Tuning an antibody against a Salmonella fimbrial chaperone

The target is a fimbrial biogenesis chaperone from Salmonella enterica, possibly just one domain of it.

Target sequence: MDVADKVSWSVSGKTITATNPTPFYMNTSQASFNGKKLKMDKSYIPPFSDEKYPLPGNEIKGTVTWSVIGDYGETREKTFSVK

The site spans the N-terminal stretch from Met1 to Ser12, the segment from Thr17 to Phe24, and another around Phe48 and Asp50. The binder is an antibody Fv.

Starting binder: VH: QVQLVQSGAEVKKPGASVKLSCKASGYTFTDFLIHWVRQAPGQSLEWLGWINPGAGGAQYSQKFQDRVTITRDTSARTSYMELSSLRSGDTAVYFCARADYKRRKPGLDYWGKGTLVTVSS VL: DIQMTQSPDSLAVSLGERATINCKSSQSLDLPGFKNALLAWYQQKPGQPPKVLIYWTSKRASGVPDRFSASGSGTDFTLTISSLQAADVAVYYCHQQLSVPETFGQGTKVEIK

A model of the two together, with the target as the first chain:
Amino acid sequence: MDVADKVSWSVSGKTITATNPTPFYMNTSQASFNGKKLKMDKSYIPPFSDEKYPLPGNEIKGTVTWSVIGDYGETREKTFSVK
Amino acid sequence: QVQLVQSGAEVKKPGASVKLSCKASGYTFTDFLIHWVRQAPGQSLEWLGWINPGAGGAQYSQKFQDRVTITRDTSARTSYMELSSLRSGDTAVYFCARADYKRRKPGLDYWGKGTLVTVSS
Amino acid sequence: DIQMTQSPDSLAVSLGERATINCKSSQSLDLPGFKNALLAWYQQKPGQPPKVLIYWTSKRASGVPDRFSASGSGTDFTLTISSLQAADVAVYYCHQQLSVPETFGQGTKVEIK
């Protein structure tokens, strides 16, 4: 089980938000929505929290692609469908 | 005082859909996850998913992902759960419950009284 | 999916005696860097919703009497009622929140002997 799979993404208004319901920091190297890069001030999503980013473009549905950095520097790509 | 008030019982035929509501009061609605959990008669609890009412993000049990949608209306402080393509095995009491995840208390600390959904021909 | 198996399915305990309920997960619930697992316990009486007793393996929820205690790690978890009271007659469920889907044990019915 990869605990990063518990992270959920959603769009509301002009904001795209990651929800991390886990006790782990989700160390991230990048994220994009429908191929458009998110402006991330931090390279992580804190535990038990949500992080908000400006919505890139006008689309409210689509796919988030994001990269989780493991303890040994390995990168795992994750996708999430925003319905 | 914290309350989760759920909608009334439903009787449905196979193939129909049902949309249940869960209205929260007595706390900041957007700061807590809302989970949906069902219990068939005489059976254990079965997790359906959760929603972050502040952000609108949800997670679903893969068993139900094609049939369940969890939403919310923040101005009404209400979460909704819609289950489609109903079958007799969906007969159950459907609960909503909250989790204080931001204070690191992810257990389901307050529950609604549940809504009975009966699916029969 | 992580399956949660409780034992026994039912038990009868004399008033004032100890009741012990076990919960076993099909996979380790250990969280690297944490002493406790995301494992909760609930009490459910007939016609009522569940009520949280324990979260984080061993932390009592607000208003829960200290006769309720819990412990465990890995795949093995225990809820203990140190001195059973009539109000404790209920079905008890364990709940793991490590994986999607979250899962519950099948329940343990506690009765007065």

Binder residues are marked HC (heavy chain) or LC (light chain) and numbered sequentially along each chain; unmarked residues are the target's. All structures and binding effects here are computed, not measured. Each step mutates the template, meaning the best design so far.

1. LC Asn36, in CDR-L1, makes no steady target contact. What happens to binding with LC Asn36 to Asp? It likely goes up, and this becomes the template. The aspartate makes no steady contact either, but LC Ile2 and LC Leu98 now meet Met1, suggesting an indirect effect.

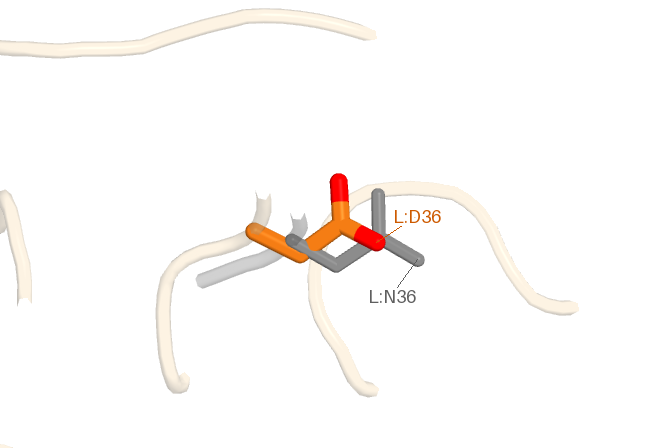
LC Asn36 to Asp has no target residue close enough to draw; close-ups show old side chains gray, new ones orange and target residues blue. Throughout, dashed lines are the polar contacts of just the one model drawn; the text counts only contacts that most of the models share.

2. HC Ala58 hydrogen-bonds to Ser8 through its backbone, and HC Pro106 rests against Phe48. Is HC Ala58 to Thr, with HC Pro106 to Gly, likely to harm binding? Yes, likely severely. The Ser8 bond survives, but position 106 and LC Trp56 both lose Phe48. Uncovering that ring may be costly, though neither mutation is isolated.

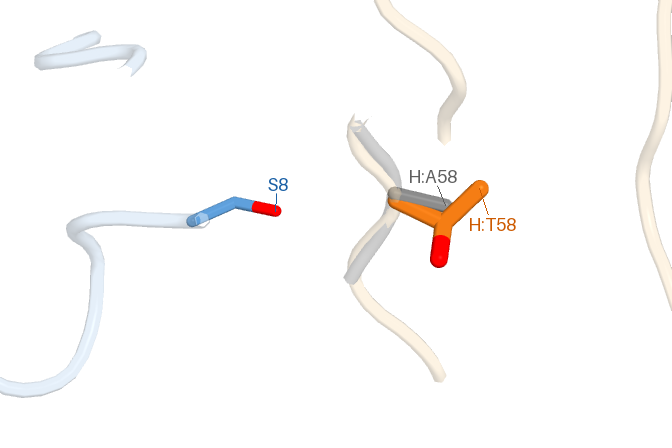
HC Ala58 to Thr, beside Ser8.

3. HC Pro106 touches Phe48, LC Leu31 touches Phe24, and the LC Gln97 backbone bonds to Lys6. How would binding shift with HC Pro106 to Val, LC Leu31 to Ile and LC Gln97 to Leu? It would likely weaken sharply. Those contacts persist and the isoleucine adds Pro23, but LC Phe34 loses Phe24. This step alone cannot assign blame.

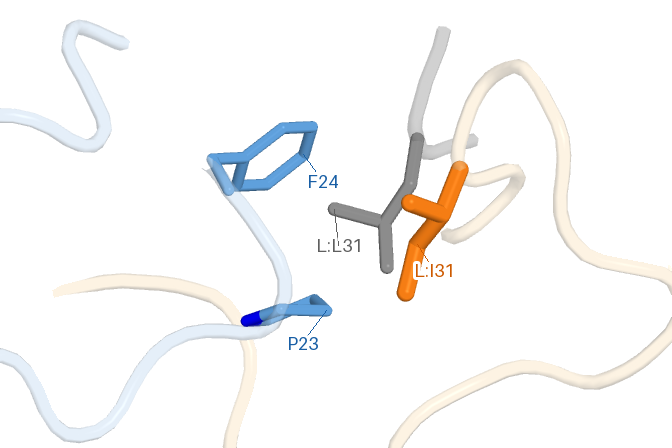
LC Leu31 to Ile, beside Pro23 and Phe24.

4. LC Phe34 lies against Pro23 and Phe24. True or false: LC Phe34 to Lys would outperform the template. False, the two are predicted to roughly tie, so the template stays. Lysine keeps both contacts, its long hydrocarbon stem perhaps standing in for the ring.

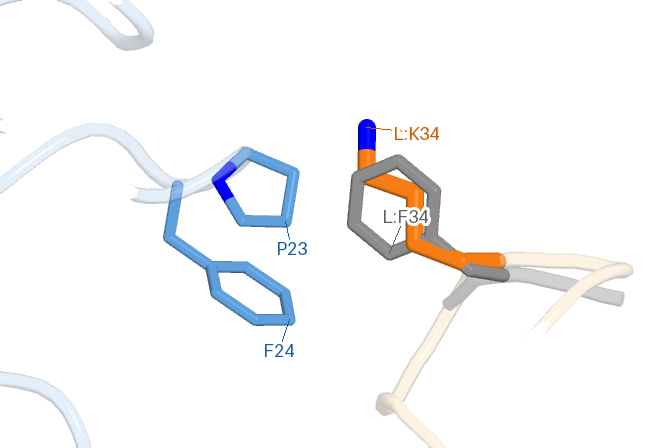
LC Phe34 to Lys, beside Pro23 and Phe24.

5. HC Trp50, in CDR-H2, covers Ser8, Thr19 and Pro21. What is the net effect of HC Trp50 to Val? A large predicted loss in binding. The antibody can no longer be placed reliably, probably because valine is too small to span what the broad indole covers.

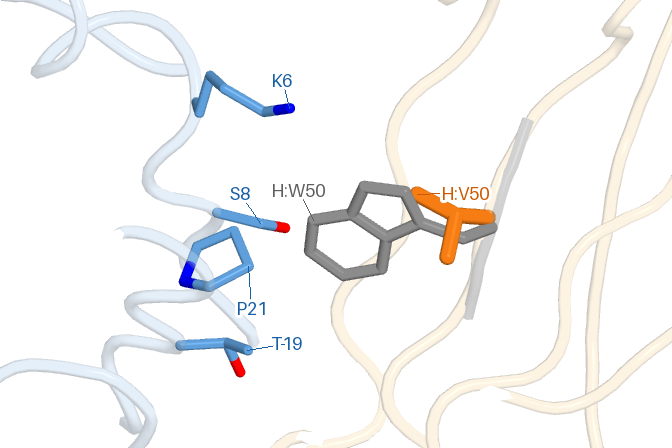
HC Trp50 to Val, overlaid on the template's pose near Lys6, Ser8, Thr19 and Pro21.

6. HC Pro106 sits in CDR-H3, against Phe48. Does HC Pro106 to Val alone give the target a stronger partner? No, a much weaker one is predicted, which could account for step 3. Valine still touches Phe48, so proline's value may lie in constraining the loop's backbone.

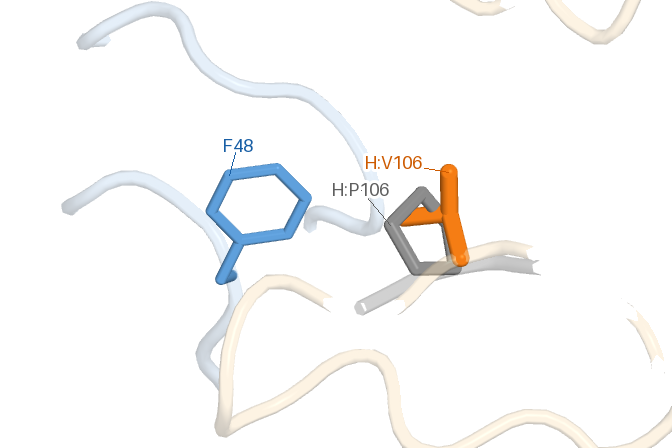
HC Pro106 to Val, beside Phe48.

7. HC Arg103, also in CDR-H3, has no lasting target contact. What happens to binding with HC Arg103 to Gly? It likely goes up, and the mutation joins the template. Glycine gains no contact, and LC Ile2 loses Met1, so contacts do not explain this. Glycine may ease the loop's turn.

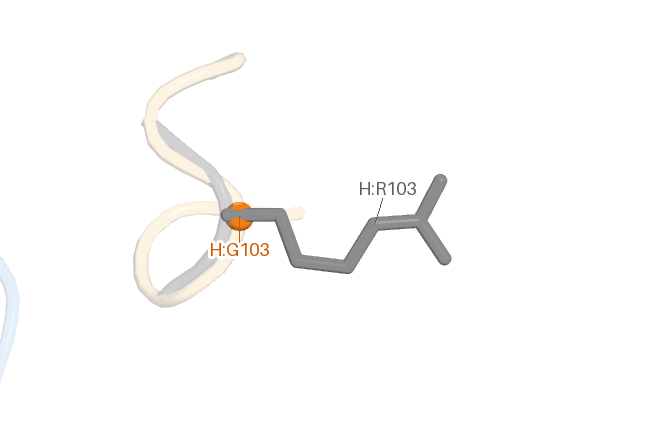
HC Arg103 to Gly, with no target residue close enough to draw.

8. HC Gly56 grazes Ser10, HC Arg104 leans on Phe48, and LC Leu98 brushes Met1, Val3 and Lys6. Is combining HC Gly56 to Ser, HC Arg104 to Leu and LC Leu98 to Val likely to be harmful? Yes, likely very harmful. Serine also skims Val11 and Ser12, and leucine keeps Phe48, but valine misses Met1. HC Gln59 loses its bond to the Val7 backbone, hinting at a shifted fit.

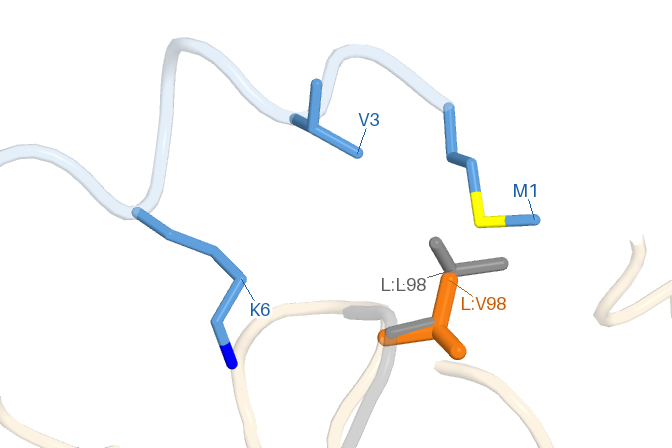
LC Leu98 to Val, near Met1, Val3 and Lys6.

9. LC Pro32 nestles against Phe24. How would binding shift with LC Pro32 to Ser? It would likely weaken greatly. Serine only grazes Phe24, and HC Gln59 loses its packing against Lys6 and its Val7 bond. Proline probably supplies both a nonpolar face and loop stiffness.

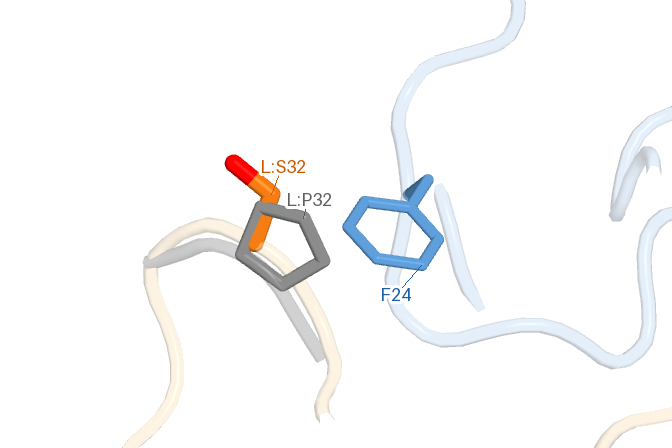
LC Pro32 to Ser, beside Phe24.

10. The HC Ala58 backbone bonds to Ser8, and LC Ser99 touches Met1. True or false: HC Ala58 to Val with LC Ser99 to Gly would outperform the template. True, by prediction, and both carry forward. Valine keeps the Ser8 bond, while glycine trades Met1 for a backbone hydrogen bond to Lys6. That bond may help, but the mutations are not separated.

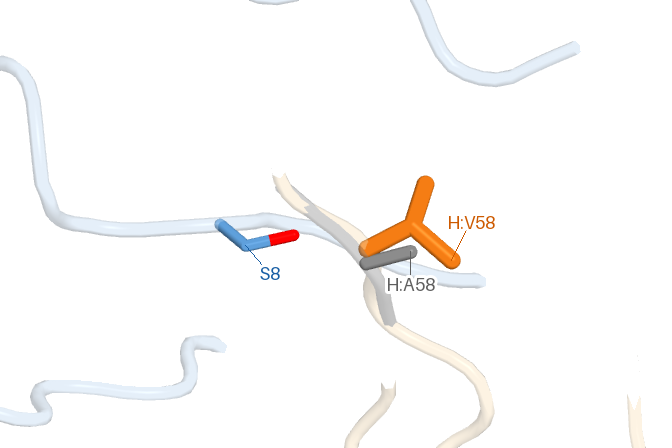
HC Ala58 to Val, beside Ser8.

11. HC Tyr101 touches Pro21, Phe48 and Ser49 and hydrogen-bonds to Asp50; LC Phe34 meets Pro23 and Phe24; LC Gly99 bonds to Lys6. What is the net effect of HC Tyr101 to Arg, LC Phe34 to Met and LC Gly99 to Trp? A large predicted loss, with no dependable binding pose. Losing tyrosine's ring or crowding CDR-L3 could each be responsible.

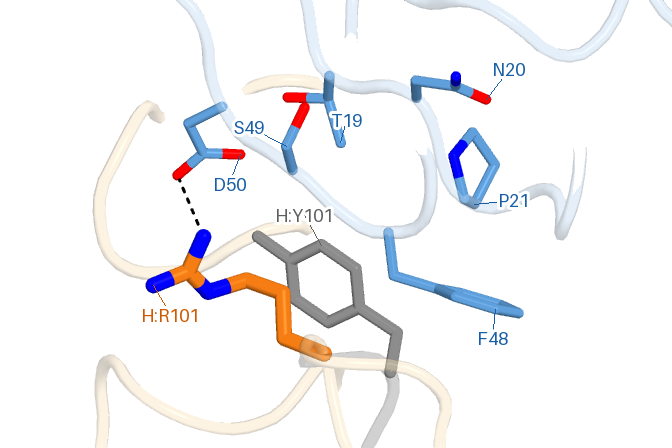
HC Tyr101 to Arg, near Thr19, Pro21, Phe48, Ser49 and Asp50.

12. HC Ala99 has no steady target contact, and the LC Gly99 backbone holds Lys6. Does HC Ala99 to Leu with LC Gly99 to Ser make a stronger partner? No, a far weaker one is expected. Serine swaps Lys6 for Met1, HC Pro106 loses Phe48, and LC Val100 loses Lys6. Leucine, still not contacting the target, may distort the base of CDR-H3.

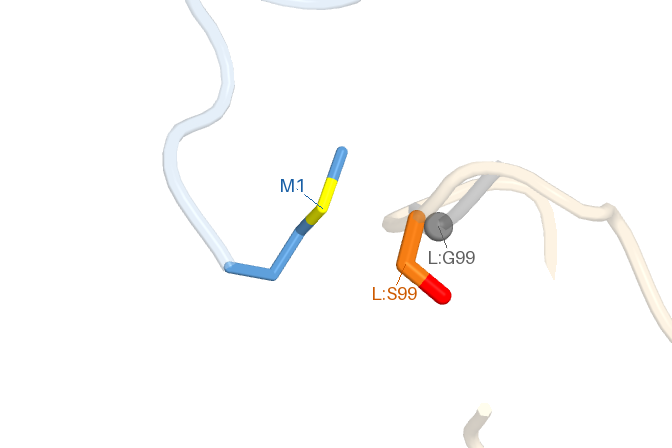
LC Gly99 to Ser, beside Met1.

13. HC Val58 and LC Gln97 make backbone bonds to Ser8 and Lys6 respectively, while LC Pro101 lacks steady contact. What happens to binding with HC Val58 to Ala, LC Gln97 to Leu and LC Pro101 to Ser? It likely goes up, and all three enter the template. Both bonds remain, serine stays off the target, and LC Val100 gains Asp5. CDR-L3 may sit better, though no single mutation can be credited.

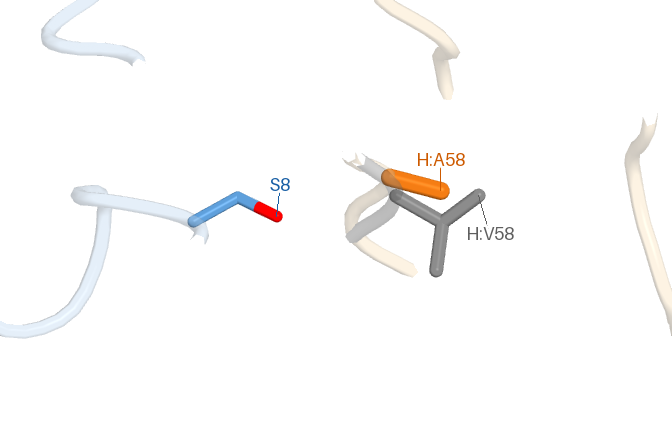
HC Val58 to Ala, beside Ser8.

14. The restored HC Ala58 bonds to Ser8 through its backbone. Is HC Ala58 to Arg likely to be harmful? Yes, likely harmful. The bond persists, so contacts offer no explanation; arginine may bring bulk and charge without finding a partner.

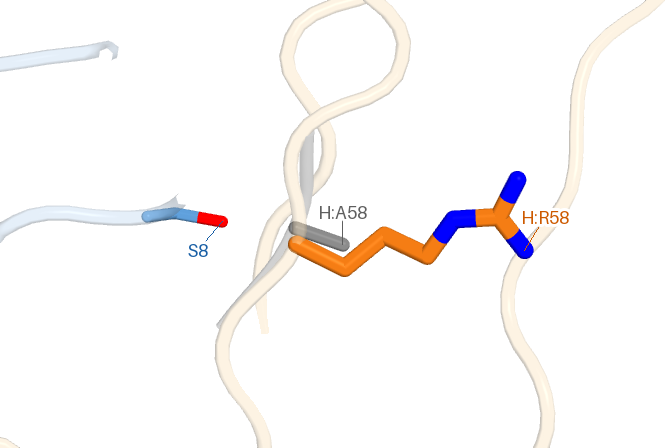
HC Ala58 to Arg, beside Ser8.

15. HC Gly56 skims Ser10, LC Leu31 touches Phe24, and LC Phe34 touches Pro23 and Phe24. How would binding shift with HC Gly56 to Leu, LC Leu31 to Ile and LC Phe34 to Val? It would likely weaken greatly. Leucine brushes Ser10 through Ser12 and isoleucine keeps Phe24, but valine only grazes Pro23, and HC Tyr101 loses Thr19. Valine's short reach is one possible cause.

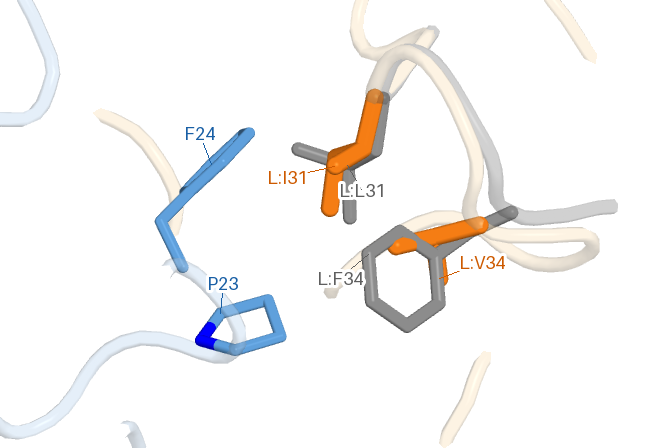
LC Leu31 to Ile and LC Phe34 to Val, beside Pro23 and Phe24.

16. The HC Gly57 backbone bonds to Ser10; HC Tyr101 touches Thr19, Phe48 and Ser49 and bonds to Asp50. True or false: HC Gly57 to Leu with HC Tyr101 to Leu would outperform the template. False, it is predicted to fall far short, and its placement becomes uncertain. Leucine lacks tyrosine's hydrogen-bonding hydroxyl and may also strain CDR-H2 where glycine fits.

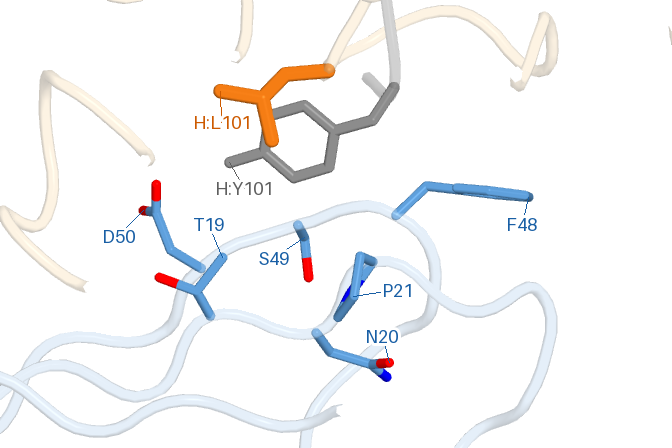
HC Tyr101 to Leu, overlaid on the template's pose near Thr19, Phe48, Ser49 and Asp50.

17. HC Pro106 contacts Phe48, and LC Glu102 forms a salt bridge with Lys6. What is the net effect of HC Pro106 to Tyr with LC Glu102 to Lys? A large predicted loss, and no trustworthy complex emerges. The loop loses its proline while like charges may meet at Lys6; either could matter.

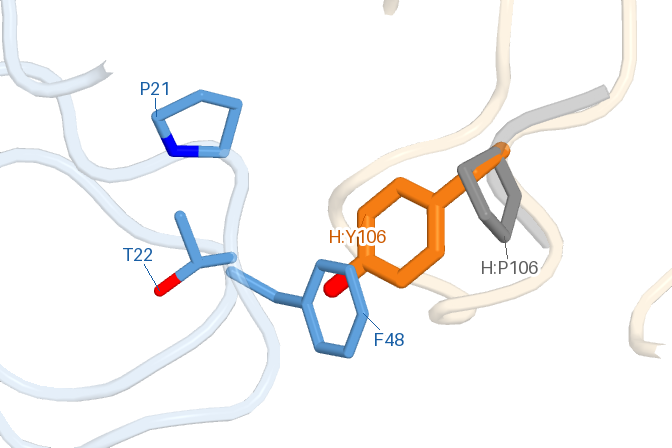
HC Pro106 to Tyr, overlaid on the template's pose near Pro21, Thr22 and Phe48.

18. HC Leu33 brushes Thr19 and Pro21, HC Gly56 brushes Ser10, and LC Gly99 bonds to Lys6. Do HC Leu33 to Ile, HC Gly56 to Arg and LC Gly99 to Ser make a stronger partner? No, a weaker one is predicted. Isoleucine keeps the light contacts, arginine touches Ser12 and bonds to the Val11 backbone, and serine keeps Lys6 while adding Met1. However, HC Tyr101 loses Thr19 and LC Ile2 loses Met1, perhaps outweighing those gains.

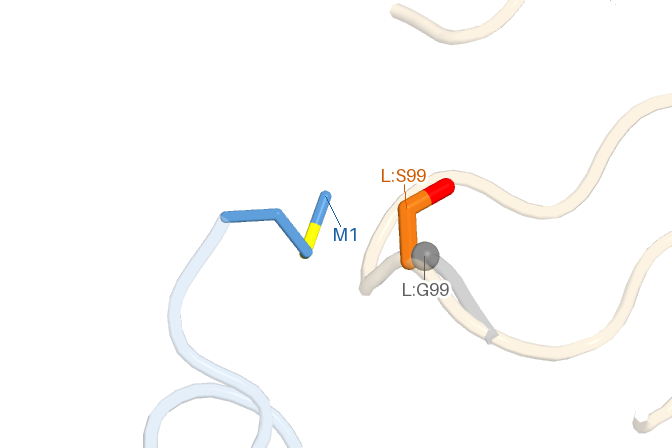
LC Gly99 to Ser, beside Met1.

The best design comes from step 13, with a confidently modelled interface and much better predicted binding than the start. It carries HC Arg103 to Gly, LC Asn36 to Asp, LC Gln97 to Leu, LC Ser99 to Gly and LC Pro101 to Ser.

Final binder: VH: QVQLVQSGAEVKKPGASVKLSCKASGYTFTDFLIHWVRQAPGQSLEWLGWINPGAGGAQYSQKFQDRVTITRDTSARTSYMELSSLRSGDTAVYFCARADYKGRKPGLDYWGKGTLVTVSS VL: DIQMTQSPDSLAVSLGERATINCKSSQSLDLPGFKDALLAWYQQKPGQPPKVLIYWTSKRASGVPDRFSASGSGTDFTLTISSLQAADVAVYYCHQLLGVSETFGQGTKVEIK

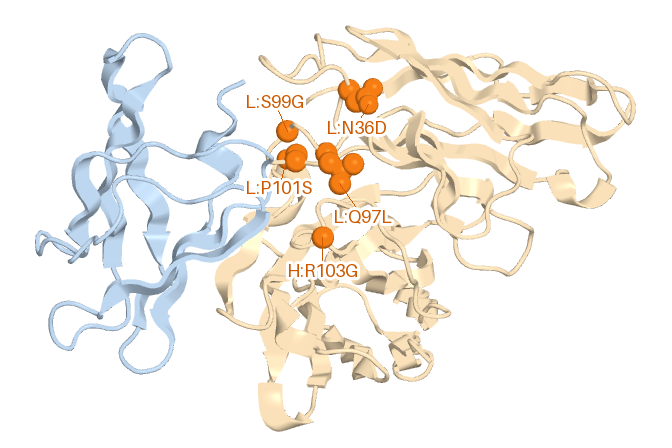
The final complex shows the target pale blue, the binder pale orange and changed side chains as orange spheres.

The predictions favor a broad aromatic at HC 50 over Ser8, Thr19 and Pro21, and prolines at HC 106 and LC 32 against Phe48 and Phe24. LC 34 appears to need reach, with phenylalanine or lysine serving. The best design also keeps HC Asn52, HC Tyr101 and HC Lys102 at Asp50, and LC Glu102 opposite Lys6, though none is tested alone.

Backbone bonds from CDR-H2 to Ser8 and Ser10, and from CDR-L3 to Lys6, complete the modelled grip. The predictions favor small residues at HC 56 to 58 and LC 99, partly on evidence from combined mutations, along with HC Gly103 and LC Asp36 just off the interface. They argue against shrinking HC Trp50, replacing either contact proline, or putting arginine at HC 58.